Side-chain changes in a minibinder against a universal stress protein

The target was a universal stress protein from Photobacterium. Its binding site combined short helices and loops, with aromatic and aliphatic side chains bordered by mostly acidic residues.

Target sequence: MKYKHVLLAVNFDANAEYLVMKAAQQARSHDALLSVIHIDPDFTELYEGVREFNPTAFDDSVHNESVREMAELLKEADYPIFKHIFYAGYVEDQIIKAIEEYDVDLLVFGHHESSWFHQLTMSSSEPLLRKMPCDLLFVRVEK

Starting binder, a helical miniprotein of 80 residues: MTLKEALLIIVDRFFEKYGGMPMDDVRYLLRALGRFLRAQARLSVDAGKVTQAEADEVLAEVDEYAQRKLRETEERQRRQ

Nothing here was measured; all structures and effects were predicted.

At the start, the binder's first helix lay against target Leu46 and Tyr47. Its second helix ran across target Pro41, Phe43, Phe58 and Val62, and formed salt bridges with the acidic residues nearby. Each trial altered the best design so far and was compared with it, and changes were carried forward only where stated.

Trial 1 made the changes I10V and Q40F, and predicted binding improved. Binder Gln40, in the second helix, had touched target Phe58 and hydrogen bonded to the backbone of Glu52. The phenylalanine lay instead against target Tyr47 and Phe53, while binder Val10 kept the isoleucine's partners. An aromatic ring plausibly suited these aromatic surroundings, although neither change was tested alone. Both were kept.

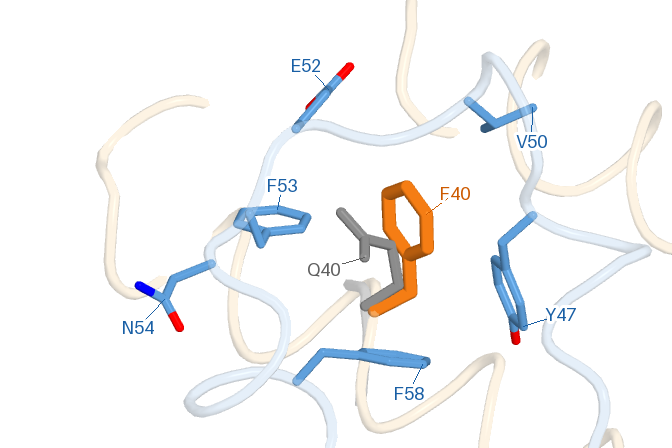
Q40F, with the old side chain in gray, the new one in orange and target residues, including Tyr47, Phe53 and Phe58, in blue. Throughout, dashed lines are the polar contacts of just the one model drawn; some don't hold up in repeat predictions, and the text doesn't count them.

In trial 2, the variant with L29A and R31M lost heavily to the best design so far on predicted affinity. Binder Leu29 had covered target Pro41 and Phe43, which alanine hardly reached. Binder Arg31 had contacted target Phe12 and Asp13 and donated a hydrogen bond to the Phe12 backbone, which a methionine side chain cannot do. Either loss could have mattered.

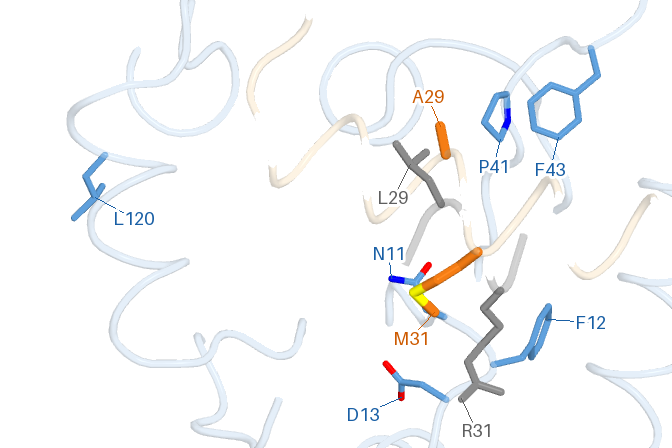
L29A and R31M beside target Phe12, Asp13, Pro41 and Phe43.

Once A32L and R35F were introduced in trial 3, the binder was expected to bind more loosely. Binder Arg35 had formed salt bridges with target Asp40 and Glu69 and hydrogen bonds with His38 and Ser66, and phenylalanine made none of them. The larger binder Leu32 touched target Pro41 and Phe43, but binder Leu29 lost both, which suggested crowding.

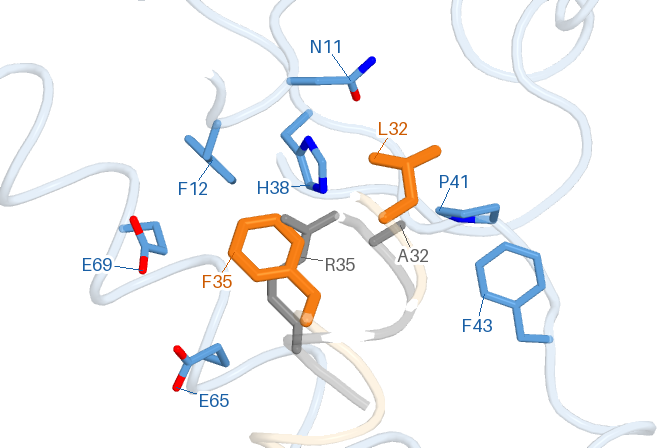
R35F and A32L near target His38, Pro41, Phe43 and Glu69.

Trial 4 combined F14L, R31N and A32F, and modelled binding worsened sharply. Binder Leu14, in the first helix, retained target Leu46 but no longer reached Phe43. The short binder Asn31 lost the hydrogen bond to the target's Phe12 backbone, and binder Phe32 added bulk without finding new partners. The damage could not be assigned to any one change.

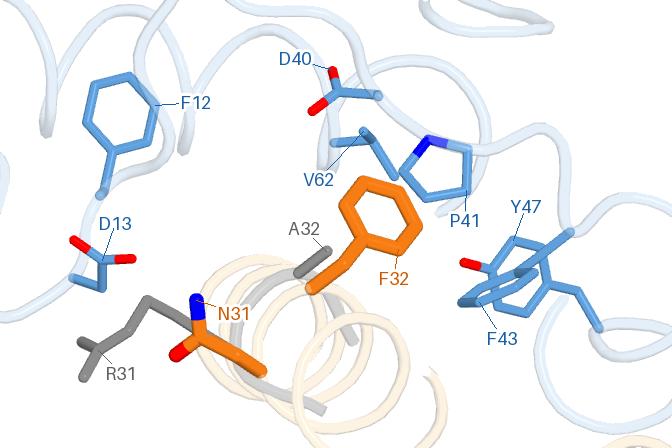
A32F and R31N with target Phe12, Asp13, Pro41 and Phe43.

In trial 5, the A39S and L43E variant fell behind on predicted affinity. Binder Leu43 had rested against target Phe53 and Phe58, and glutamate lost both rings, as might be expected of a charged group beside a nonpolar surface. Binder Ser39 hydrogen bonded to the backbone of target Ser61 but gave up the alanine's contact with Val62.

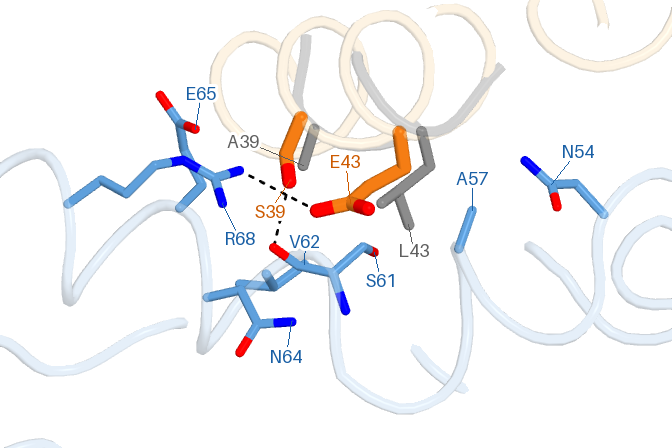
L43E and A39S near target Ala57, Ser61 and Val62, with the old binder laid onto the new pose.

With L33Y and A47E in place for trial 6, the binder was predicted to hold the target more loosely. Binder Tyr33 extended beyond target Phe43 to Leu46 and Tyr47, and binder Glu47 gained a salt bridge with target Arg51. Although binder Val10 lost touch with target Leu46, the contacts did not readily explain the decline. Added contacts were no guarantee of a better design.

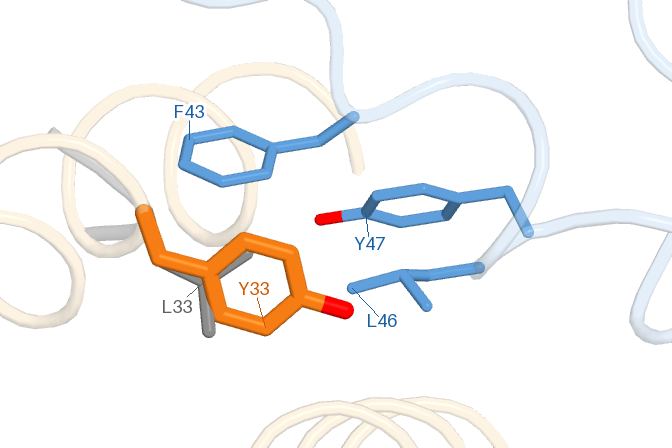
L33Y beside target Phe43, Leu46 and Tyr47.

Trial 7 brought in R13K, L29R and R35H, and computed binding became far worse. The binder could not be placed reliably, so only the old contacts offered clues. Binder Arg13 had hydrogen bonded to the target backbone at Leu46 and Glu48, Leu29 had covered a nonpolar patch, and Arg35 had paired with acidic side chains. Putting charge on that patch while disturbing both polar sites may have been too much.

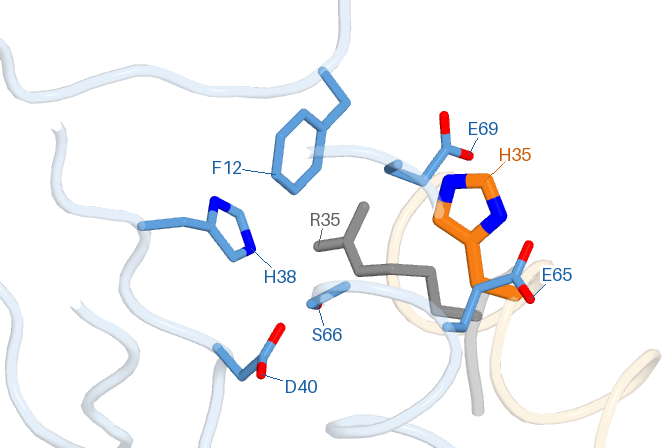
R35H with target His38, Asp40, Ser66 and Glu69.

In trial 8, the variant carrying D24L, F36V and L43I lost on modelled affinity. Binder Leu24 found additional partners, but Val36 no longer reached target Asp40 or Val62. Binder Ile43 kept only target Phe58, losing Phe53, Ala57 and Ser61. Valine and isoleucine branch close to the backbone, and probably covered this surface less well.

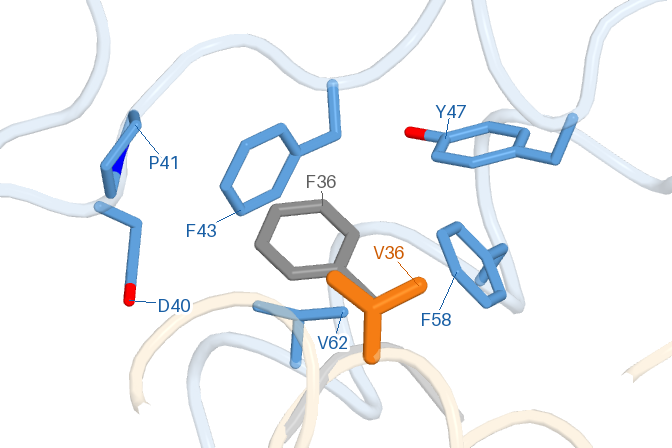
F36V among target Asp40, Phe43, Tyr47, Phe58 and Val62.

After D24E and A39V in trial 9, the binder was expected to bind about as before. Binder Glu24 stayed against target His112 without the aspartate's hydrogen bond. Binder Val39 kept target Ser61 and Val62 and added Phe58, while neighboring residues lost some packing. A modest nonpolar enlargement seemed tolerable here, but neither change was retained.

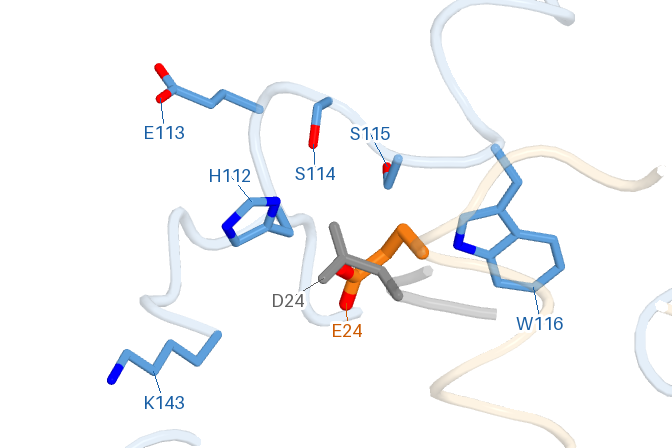
D24E near target His112, Ser114 and Ser115.

Trial 10 paired P22T with R35L, and predicted binding held roughly level. Binder Thr22, in a loop, lost the proline's contact with target Gln119. Binder Leu35 gave up the arginine's salt bridges and hydrogen bonds but lay against target Phe12, Val62, Glu65 and Ser66. The polar network thus appeared replaceable, perhaps because leucine's packing compensated. The best design so far was left unchanged.

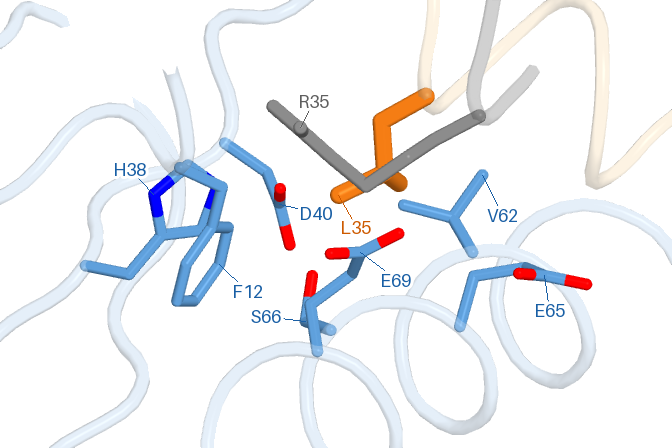
R35L with target Phe12, Asp40, Val62, Glu65 and Glu69.

In trial 11, the F36Y and A39R variant trailed the best design so far on computed affinity. Binder Tyr36 hydrogen bonded to the backbone of target Pro41 but lost Asp40 and Phe58. Binder Arg39 reached target Glu65 and left Val62. Both changes put polar groups where nonpolar contacts had been, which may have been a poor exchange.

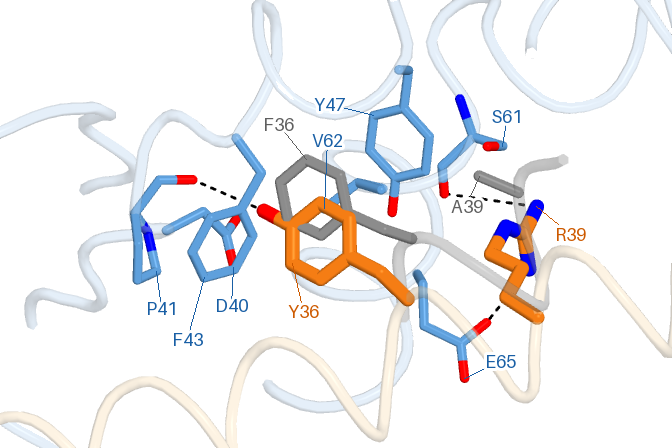
F36Y and A39R near target Pro41, Tyr47, Ser61, Val62 and Glu65.

Once trial 12 had introduced F36E and L43Y, the modelled binder bound more loosely. Binder Glu36 hydrogen bonded to target Tyr47, but its charge sat among Phe43, Phe58 and Val62, where shedding water was probably costly. Binder Tyr43, though aromatic, lost the leucine's contacts with target Phe53 and Phe58.

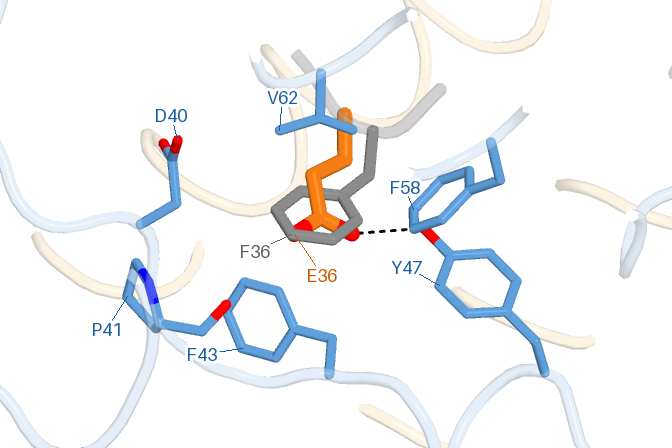
F36E among target Phe43, Tyr47, Phe58 and Val62.

Trial 13 made L37N and D63E, and predicted binding improved. Binder Leu37 had only grazed target Tyr47, whereas asparagine hydrogen bonded to it through both side chain and backbone. An amide is a natural partner for a tyrosine hydroxyl. Binder Met1 and Ala6 also gained contacts with the target loop at Val50 and Arg51. Binder Glu63, in the third helix, made no lasting target contact, so Asn37 was the likelier contributor, though it was not isolated. Both changes were carried forward.

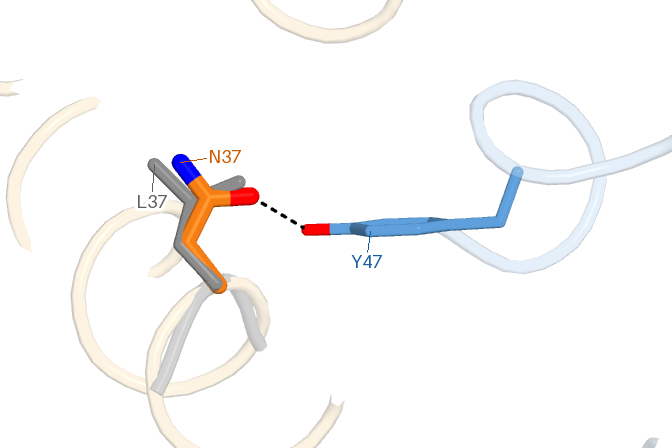
L37N beside target Tyr47.

In trial 14, the variant with L30F, S44A and K49D won on predicted affinity. Reversing the charge at binder loop position 49 exchanged a salt bridge to target Glu52 for one to Arg51. Binder Ala44 gave up the serine's hydrogen bond to that arginine, and binder position 30 remained off the interface. Aspartate may have been the better partner for target Arg51, but effects within the binder were also possible. All three changes were kept.

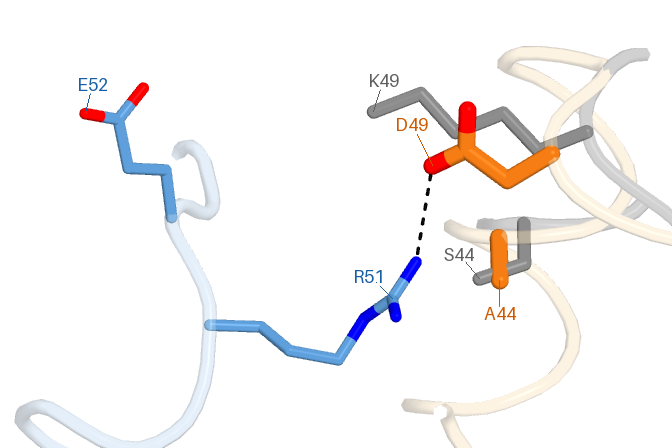
K49D and S44A with target Arg51 and Glu52.

With M21L and A39L in trial 15, the binder was expected to bind less tightly. Binder Leu39 touched target Val62 and Glu65 but lost the alanine's contacts with Phe58 and Ser61, including a backbone hydrogen bond. Leucine may have been too large to let the helix sit close. In the binder's loop, Leu21 lost only a faint contact with target Met122.

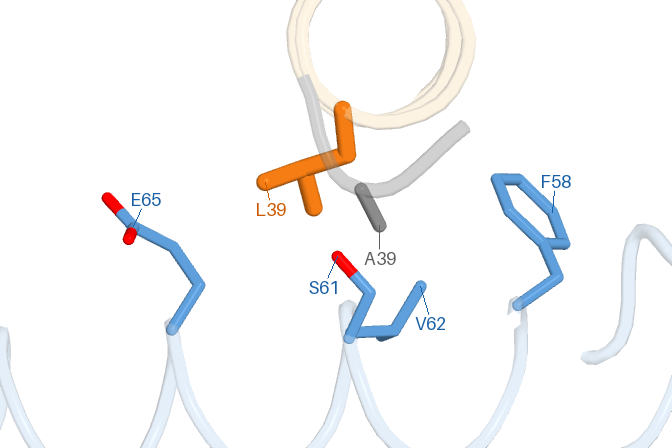
A39L near target Phe58, Ser61, Val62 and Glu65.

Trial 16 combined R38M and F40R, and computed binding worsened. Binder Met38 could not keep the salt bridges to target Glu65 and Glu69. Binder Arg40 still lay against the target's aromatic rings, but it lost Val50 and brought a positive charge close to Arg51. Both changes plausibly weakened the match of charges across the interface.

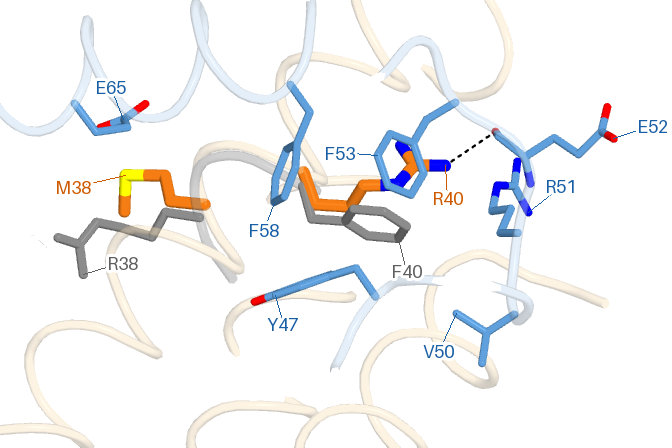
F40R and R38M with target Tyr47, Arg51, Phe53, Phe58 and Glu65.

In trial 17, the R13K, F14E and R35V variant lost by a wide margin on predicted affinity, and no dependable bound arrangement emerged. Binder Phe14 had rested on target Phe43 and Leu46, an unpromising setting for glutamate. The arginines at binder positions 13 and 35 were also replaced, as in trial 7, so the individual effects remained unresolved.

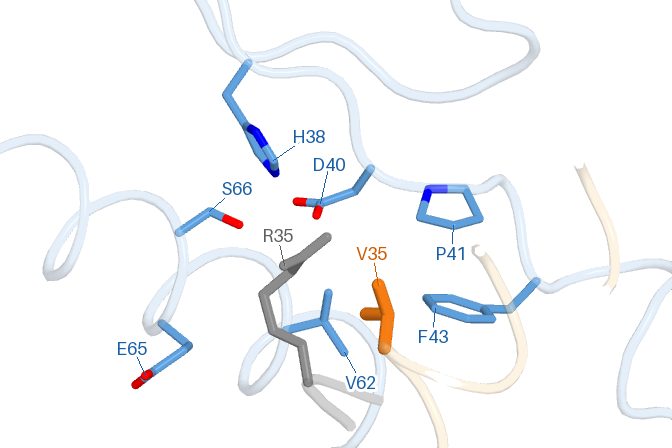
R35V near target His38, Asp40, Val62 and Glu65.

Once L3I and L29F were made in trial 18, the binder was predicted to bind much as before. Binder Ile3, like the leucine, only brushed target Arg51. Binder Phe29 lost target Met122 but still covered Pro41 and Phe43, suggesting that either large nonpolar side chain could serve. These changes were not taken forward.

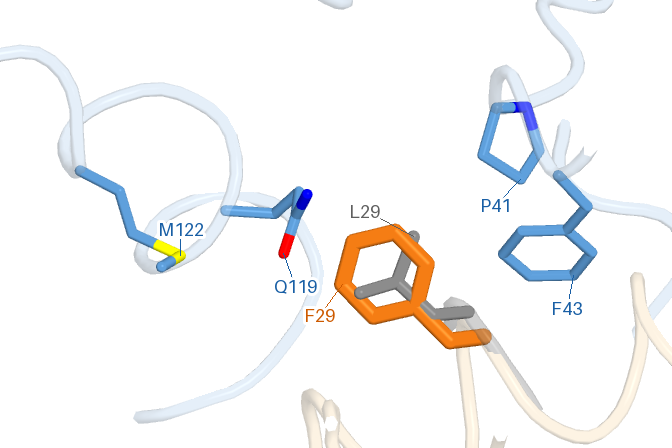
L29F beside target Pro41, Phe43 and Met122.

Trial 19 paired L43F with E74I, and modelled binding worsened. Binder Phe43 kept target Ala57 and reached Phe53 and Asn54, but lost Phe58. Binder position 74 had no stable target contact in either form. The shifted packing at position 43 was the more visible explanation, although an effect of Ile74 on the binder's fold could not be excluded.

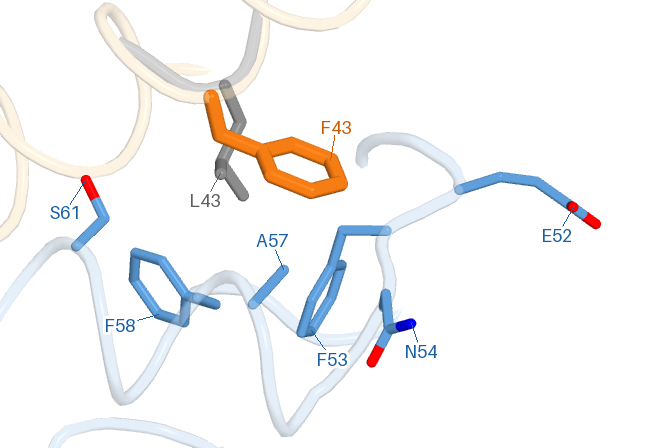
L43F with target Phe53, Asn54, Ala57 and Phe58.

The best design overall came from trial 14 and carried I10V, L30F, L37N, Q40F, S44A, K49D and D63E. Its predicted binding was far better than that of the starting design, and its interface was modelled with confidence.

Final sequence: MTLKEALLIVVDRFFEKYGGMPMDDVRYLFRALGRFNRAFARLAVDAGDVTQAEADEVLAEVEEYAQRKLRETEERQRRQ

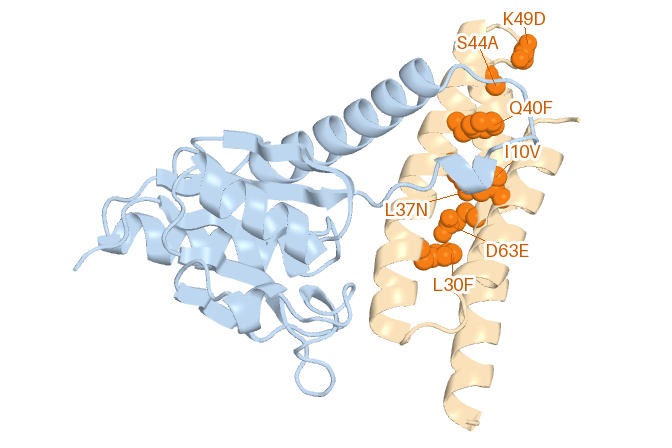
The final complex, with the target in pale blue, the binder in pale orange and side chains that differ from the start as orange spheres.

The predictions favored a binder that covered the target's Pro41, Phe43, Leu46, Tyr47, Phe58 and Val62 with well-fitted nonpolar side chains. On the binder, that meant phenylalanine at 14, 36 and 40, leucine or phenylalanine at 29, and leucine at 43. Small residues were favored where the second helix appeared to sit close, with alanine at 32 and alanine or valine at 39. Because changes always came in groups, these preferences remained inferences.

Around that core, the favored design paired binder Asn37 with target Tyr47 and binder Asp49 with target Arg51. Binder Arg13 and Arg31 reached the target backbone, while Arg35 and Arg38 met its acidic border, although leucine also appeared acceptable at 35. The predictions disfavored designs that put charge into the nonpolar core, added much bulk at binder positions 32 or 39, shrank the side chains at 14, 29 or 36, or replaced the arginines that held the target's backbone.